The target is a bacterial protein containing the translation elongation factor EFTu/EF1A C-terminal domain.

Target sequence: MITIRAKLNLYQDVRQTPFISGYRPTFDLGKGLTSGRILLLNNKKSFLPGEEDEVEINFLSKEFLGTKFKVGEKVMFTEGLTPVGEIEILKILSID

Starting minibinder sequence: MMSRKELVKFADELADHVEKQGFENAGDSGASKAYFYLSNIFSSYVKKATPAFTVKNLEKILNNKEMKEAFETKLSKEDREQVKKAMKELKAYV

Structure prediction before any mutation:
């Protein structure tokens, strides 16, 4: 399992509701699609559309990450085929 | 027919099932992609996407040329029926 700290921006007017911890959108980090599980920090209960804040993201396997898996990289994420936000990778916390 | 609570549970179980099918079909990238996209959409509904947004995203999958073909020809009949059932139940709340 791979864990990062990221700055997440949830687009306004796309997903009309906040998400909660365990939200699992799709990322393409250079080796095809993978899911990243988002964990909210500092007892934050929900993440609102238009908000920007730091989160932790868990990826299952490093085999699916790729060339965009590096600090400073900006990556869009989706629900199905719909872009809903983007992240900037701030720190790689662990690689198992 | 389903209550909101029952539909969330159904979507959660369906998301887990279709995710497993995505892994089991890793040798067929079209089937695998379709299963993973569907899993992602149902999981997002469980994590508070609206019924309307969820239906919109499902319709995008079913109207995409590649994904529609995979849905119609590569998913099992039972899995197609479960996805269609979930979509019908979601539409009742739109």
């Amino acid at each position: 399992m791979i864990t990062i700290r990221a700055k997440l921006n949830l687009y306004q007017d796309v997903r009309q509701t906040p998400f909660i911890s365990g939200y699992r959108p799709t990322f393409d980090l250079g080796k095809g699609l993978t899911s990243g599980r988002i964990l909210l920090l500092n007892n934050k209960k929900s993440f609102l559309p238009g908000e920007e804040d730091e989160v932790e993201i868990n990826f299952l396997s490093k085999e699916f990450l790729g060339t965009k898996f590096k600090v400073g990289e900006k990556v869009m994420f989706t629900e199905g085929l719909t872009p809903v936000g983007e992240i900037e990778i701030l720190k790689i916390l662990s690689i198992d | 027919m389903m209550s909101r609570k029952e539909l969330v549970k159904f979507a959660d179980e369906l998301a887990d099932h279709v995710e497993k099918q995505g892994f089991e079909n890793a040798g067929d990238s079209g089937a695998s992609k379709a299963y993973f996209y569907l899993s992602n959409i149902f999981s997002s509904y469980v994590k508070k996407a609206t019924p309307a947004f969820t239906v919109k995203n499902l319709e995008k999958i079913l109207n995409n040329k590649e994904m529609k073909e995979a849905f119609e020809t590569k998913l099992s009949k039972e899995d197609r029926e479960q996805v269609k059932k979930a979509m019908k139940e979601l539409k009742a709340y739109v």

All structures and binding effects described here, however believable, are computed rather than measured.

## Variant 1: loop alanine

What does A49->Y do in a binder loop?

Prediction: Binding is much weaker. The alanine only grazes target R15, T17 and E79, and with tyrosine the binder cannot be placed reliably. There may be no room for a ring, and the start remains the working design.

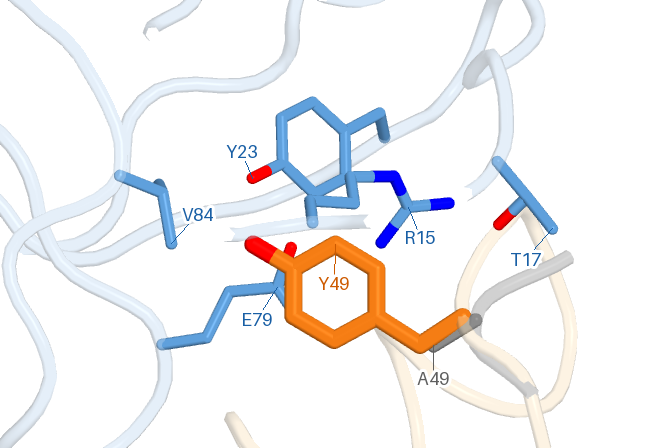
A49->Y overlaid on the earlier pose, with the old side chain gray, the new one orange, and target residues including R15, T17 and E79 blue. Dashes in these pictures mark polar contacts in a single prediction; the description keeps to bonds found in a majority of the models.

## Variant 2: serine to arginine

How does S44->R, in the binder's second helix, fare?

Prediction: The calculation strongly disfavors it. Serine rests against target E79 and hydrogen-bonds to it. Arginine could in principle pair with that glutamate, but no dependable complex emerges, suggesting that size matters more than charge here.

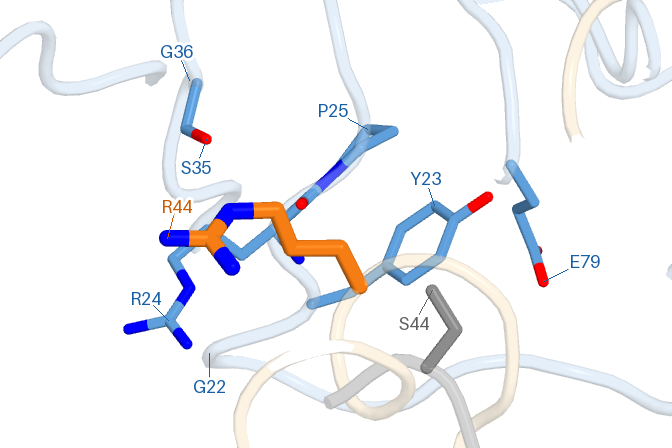
S44->R overlaid on the earlier pose, near target Y23, R24 and E79.

## Variant 3: serine to threonine

And what about S44->T?

Prediction: A large loss of affinity is expected. Threonine keeps a hydroxyl like the one that bonds to target E79, yet the binding arrangement becomes uncertain. Its extra methyl group probably crowds a tight spot.

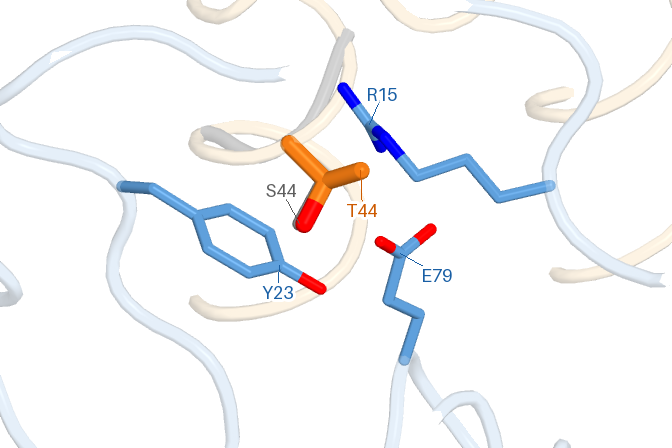
S44->T beside target R15, Y23 and E79.

## Variant 4: tyrosine to lysine

What follows from Y37->K, earlier in the same helix?

Prediction: Binding is far weaker. The tyrosine lies against target L33, G80 and L81, while the lysine variant has no trustworthy placement. A flexible, charged chain may cover this nonpolar patch less well than a flat ring.

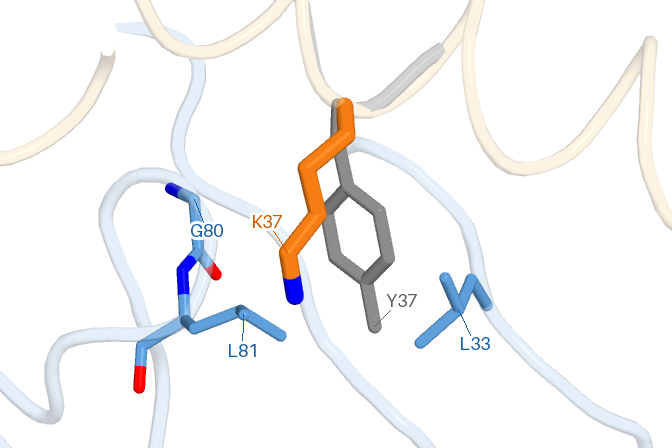
Y37->K overlaid on the earlier pose, with target L33, G80 and L81.

## Variant 5: phenylalanine to threonine

Does F53->T, in the binder's third helix, help or hurt?

Prediction: The effect is negative. Phenylalanine spans target V14, R15, E79, T82 and V84. Threonine is presumably too short to do the same, although its contacts cannot be assigned reliably.

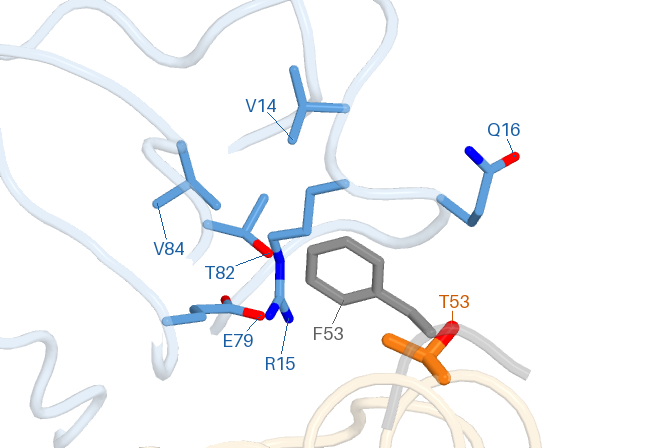
F53->T among target V14, R15, E79, T82 and V84.

## Variant 6: isoleucine to tyrosine

Back in the second helix, what should we expect of I41->Y?

Prediction: It is expected to reduce affinity sharply. Isoleucine sits against target G80, where the lack of a side chain allows a close approach. Tyrosine yields no convincing complex, perhaps because its bulk holds the surfaces apart.

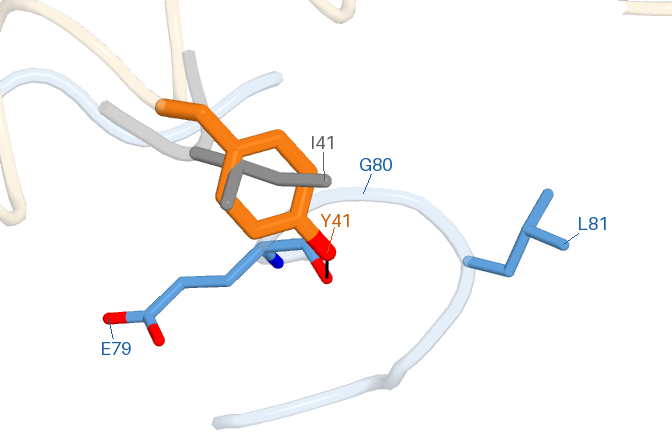
I41->Y facing target E79, G80 and L81.

## Variant 7: asparagine to histidine

Which way does N57->H, in the third helix, move binding?

Prediction: The calculation disfavors it, so the start is still the working design. Asparagine hydrogen-bonds to target T82. The stiffer histidine may not reproduce that geometry, but the modelled complex is too uncertain to tell.

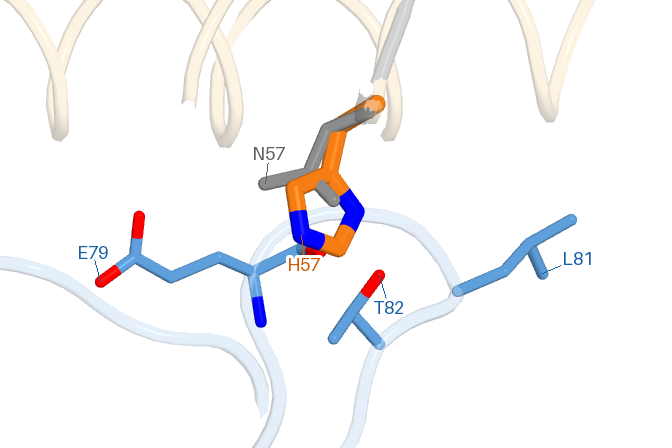
N57->H overlaid on the earlier pose, near target E79, L81 and T82.

## Variant 8: serine to asparagine

What happens with S43->N in the second helix?

Prediction: Binding is much stronger, and this becomes the working design. Serine touches and hydrogen-bonds to target R24. Asparagine still leans on R24 and bonds to the target backbone at both G22 and R24, so its longer amide plausibly fastens the helix to this loop. Nearby, binder N40 gains a hydrogen bond to target S35 and loses one to the G80 backbone.

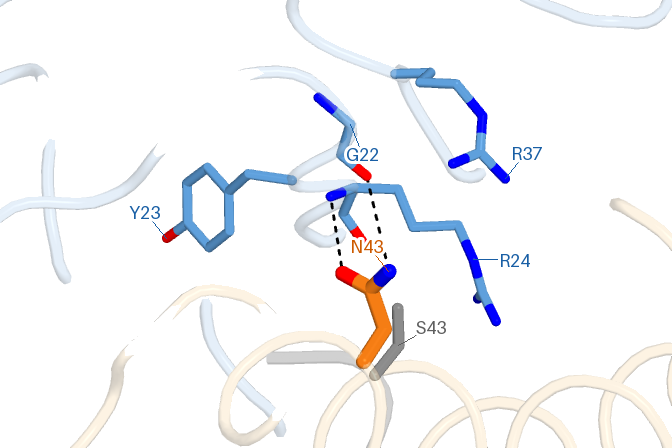
S43->N alongside target G22, Y23 and R24.

## Variant 9: serine to glycine

With binder N43 in place, what does S44->G do?

Prediction: The effect is positive, and the mutation is carried forward. Glycine gives up serine's contacts with target E79 but keeps a backbone hydrogen bond to target R15. Given the arginine and threonine results, a close fit seems worth more here than the hydroxyl's bond.

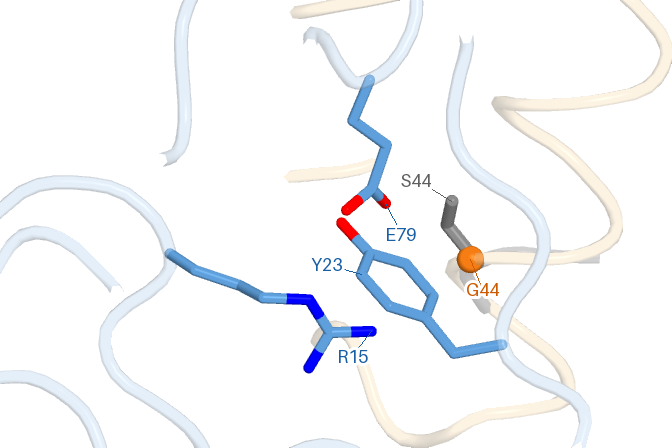
S44->G with target R15, Y23 and E79.

## Variant 10: two helices and a loop

How do N40->S/K48->G/K84->R act together?

Prediction: They are expected to enhance affinity, and all three join the working design. In the second helix, S40 keeps contact with target P25 and a hydrogen bond to T26, trading bonds to S35 and the R24 backbone for one to the G80 backbone. In the loop, G48 retains its backbone bond to target T17 but loses lysine's contact with I20. Position 84, in the fifth helix, has no lasting target contact either way.

Binder F36 also gains a backbone bond to target T26 and settles against L33 and T34, while binder S39 and K47 lose bonds to target R24 and R15, respectively. Smaller side chains may let the helix seat differently, but no single mutation can be credited.

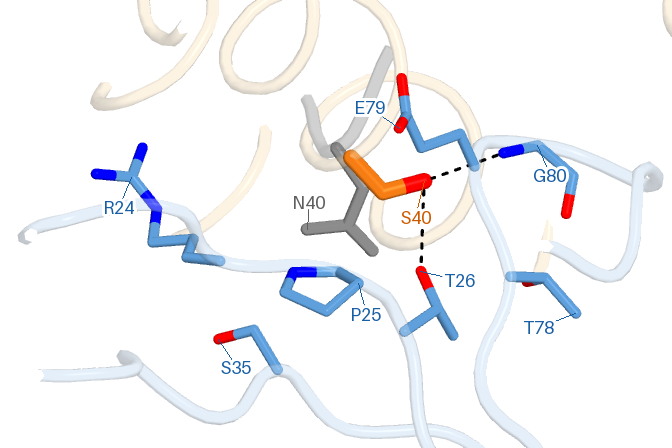
N40->S amid target R24, P25, T26, S35 and G80.

## Variant 11: two aromatics and a threonine

What is the net effect of F23->Y/Y37->R/T50->S?

Prediction: Binding is about the same, and the working design stands. In the first helix, Y23 meets target L60, S61 and F64 as phenylalanine does, and loop position 50 still only brushes target T17. Binder R37 loses target T26 but keeps L33, G80 and L81, while binder F36 adds contact with target S35. Arginine's flat end may mimic a ring better than lysine can, though the background and accompanying mutations differ.

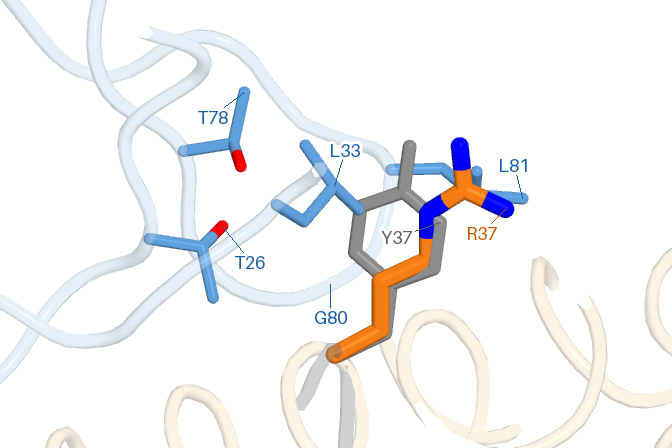
Y37->R near target T26, L33, G80 and L81.

## Variant 12: asparagine to aspartate

What does a negative charge do in N43->D?

Prediction: The effect is neutral, so asparagine stays. Aspartate forms a salt bridge with target R24 and keeps the bond to its backbone, but loses the G22 bond and Y23 contact. Binder K47 shifts its hydrogen bond from the target backbone at S21 to G22 and lies near the like-charged R24. These changes may cancel.

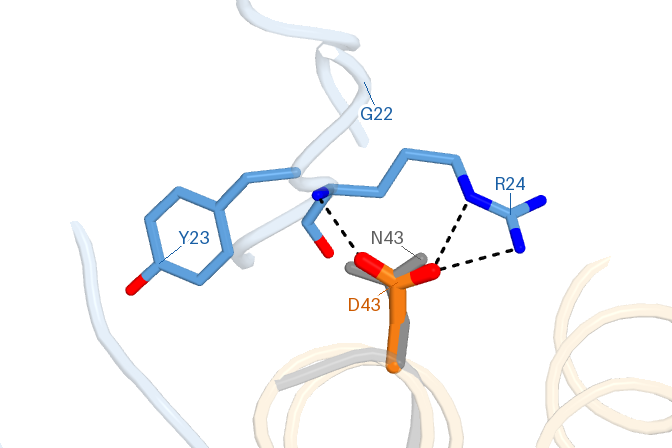
N43->D beside target G22, Y23 and R24.

## Variant 13: an alanine and two lysines

Where does A26->G/K33->I/K60->R leave the design?

Prediction: There is no clear gain or loss, and none is kept. In a binder loop, G26 gives up most of alanine's contact with target F64. In the second helix, I33 touches target L33 as lysine does, and S40 adds packing against target T26. In the third, R60 preserves the hydrogen bond to target T82 and also reaches L81. The effects may be individually small or offsetting.

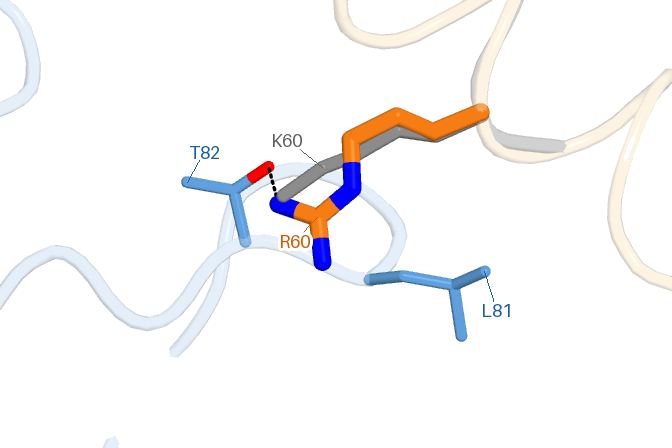
K60->R next to target L81 and T82.

## Variant 14: glycine to alanine

How does the second helix respond to G44->A?

Prediction: Affinity is essentially unchanged, and glycine is retained. Alanine touches target Y23 and E79, but the backbone bond to target R15 goes, as does binder F53's contact with target T82. The site apparently has room for a lone methyl group.

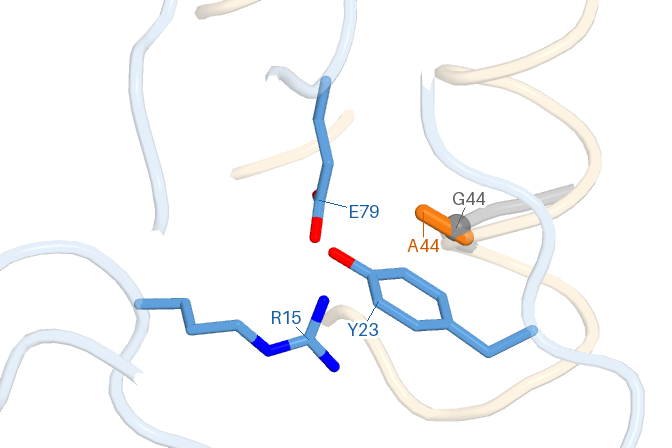
G44->A near target R15, Y23 and E79.

## Variant 15: phenylalanine to glutamine

What comes of F36->Q in that same helix?

Prediction: The calculation has no real preference, so phenylalanine remains. Glutamine keeps the backbone bond to target T26 and the contact with L33, but loses T34 and F64. Binder F23 and S40 pick up packing against target T34 and T26, respectively, which may compensate.

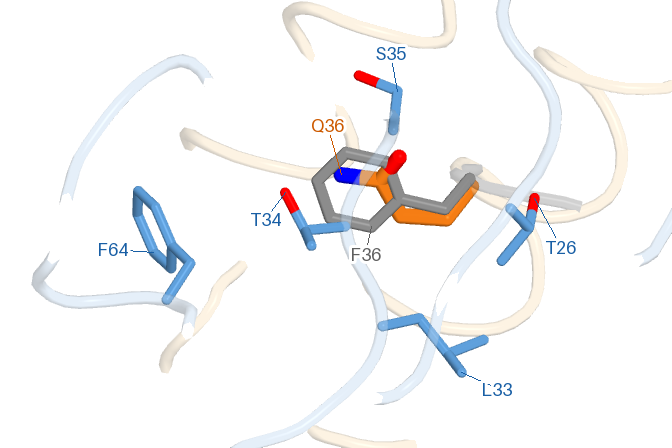
F36->Q among target T26, L33, T34 and F64.

## Variant 16: the second and third helices

What should Y37->L/S40->N/F53->H do?

Prediction: The effect is strongly negative, and the working design is unchanged. Binder L37 holds target L33 and G80 but loses T26 and L81. Binder N40 bonds to the target backbone at R24 instead of G80 and loses P25. Binder H53 hydrogen-bonds to target E79 and the V14 backbone, but its packing shrinks to V14 alone.

Elsewhere, binder S39 regains its bond to target R24, while binder E19, A26 and F36 lose links to target S35, F64 and T26, respectively. Reduced coverage at binder positions 37 and 53 is a plausible cause, though the mutations cannot be separated.

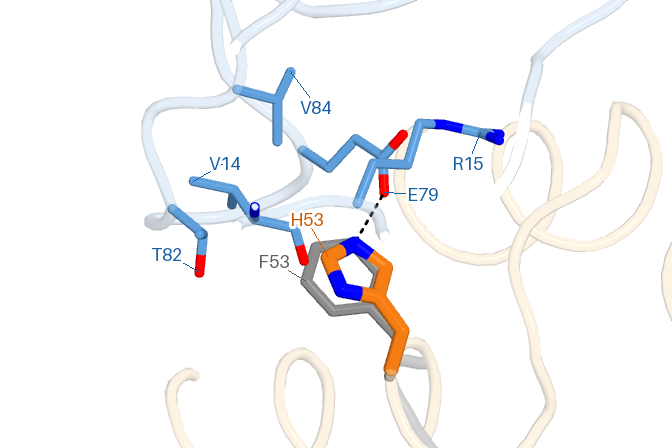
F53->H with target V14, R15, E79, T82 and V84.

## What the target wants

The best design overall is variant 10, carrying N40->S/S43->N/S44->G/K48->G/K84->R. Its predicted binding is much stronger than the start's, and its interface is modelled with confidence.

Final sequence: MMSRKELVKFADELADHVEKQGFENAGDSGASKAYFYLSSIFNGYVKGATPAFTVKNLEKILNNKEMKEAFETKLSKEDREQVRKAMKELKAYV

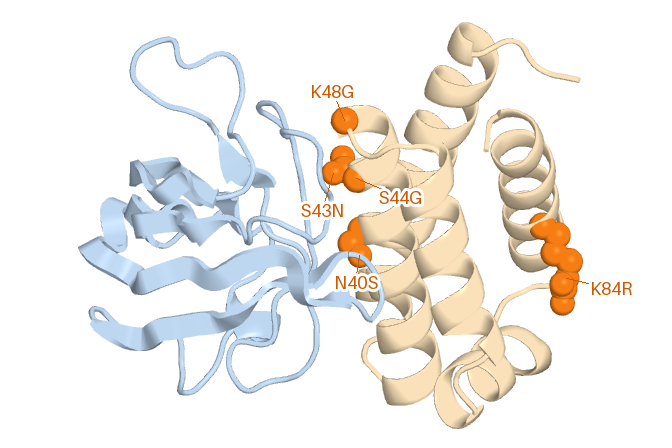
The final complex, with the target pale blue, the binder pale orange, and side chains that differ from the start as orange spheres.

The predictions favor a second helix that lies close to the target's loops and hydrogen-bonds to their backbone. The clearest preference is for asparagine over serine at binder position 43, facing target G22 and R24, with aspartate comparable. Position 44 is best kept tiny, as glycine or alanine. Binder S40 and G48 are supported only as part of a group.

Broad side chains are favored around this core: binder Y37 over target L33, G80 and L81, and binder F53 over the patch around target V14 and V84. Binder I41 and N57 are worth keeping, whereas positions 23, 26, 33, 36, 50 and 60 tolerate the replacements tried, mostly in combination. The calculations argue against tyrosine at binder position 41 or 49, arginine or threonine at 44, lysine at 37, threonine at 53 and histidine at 57.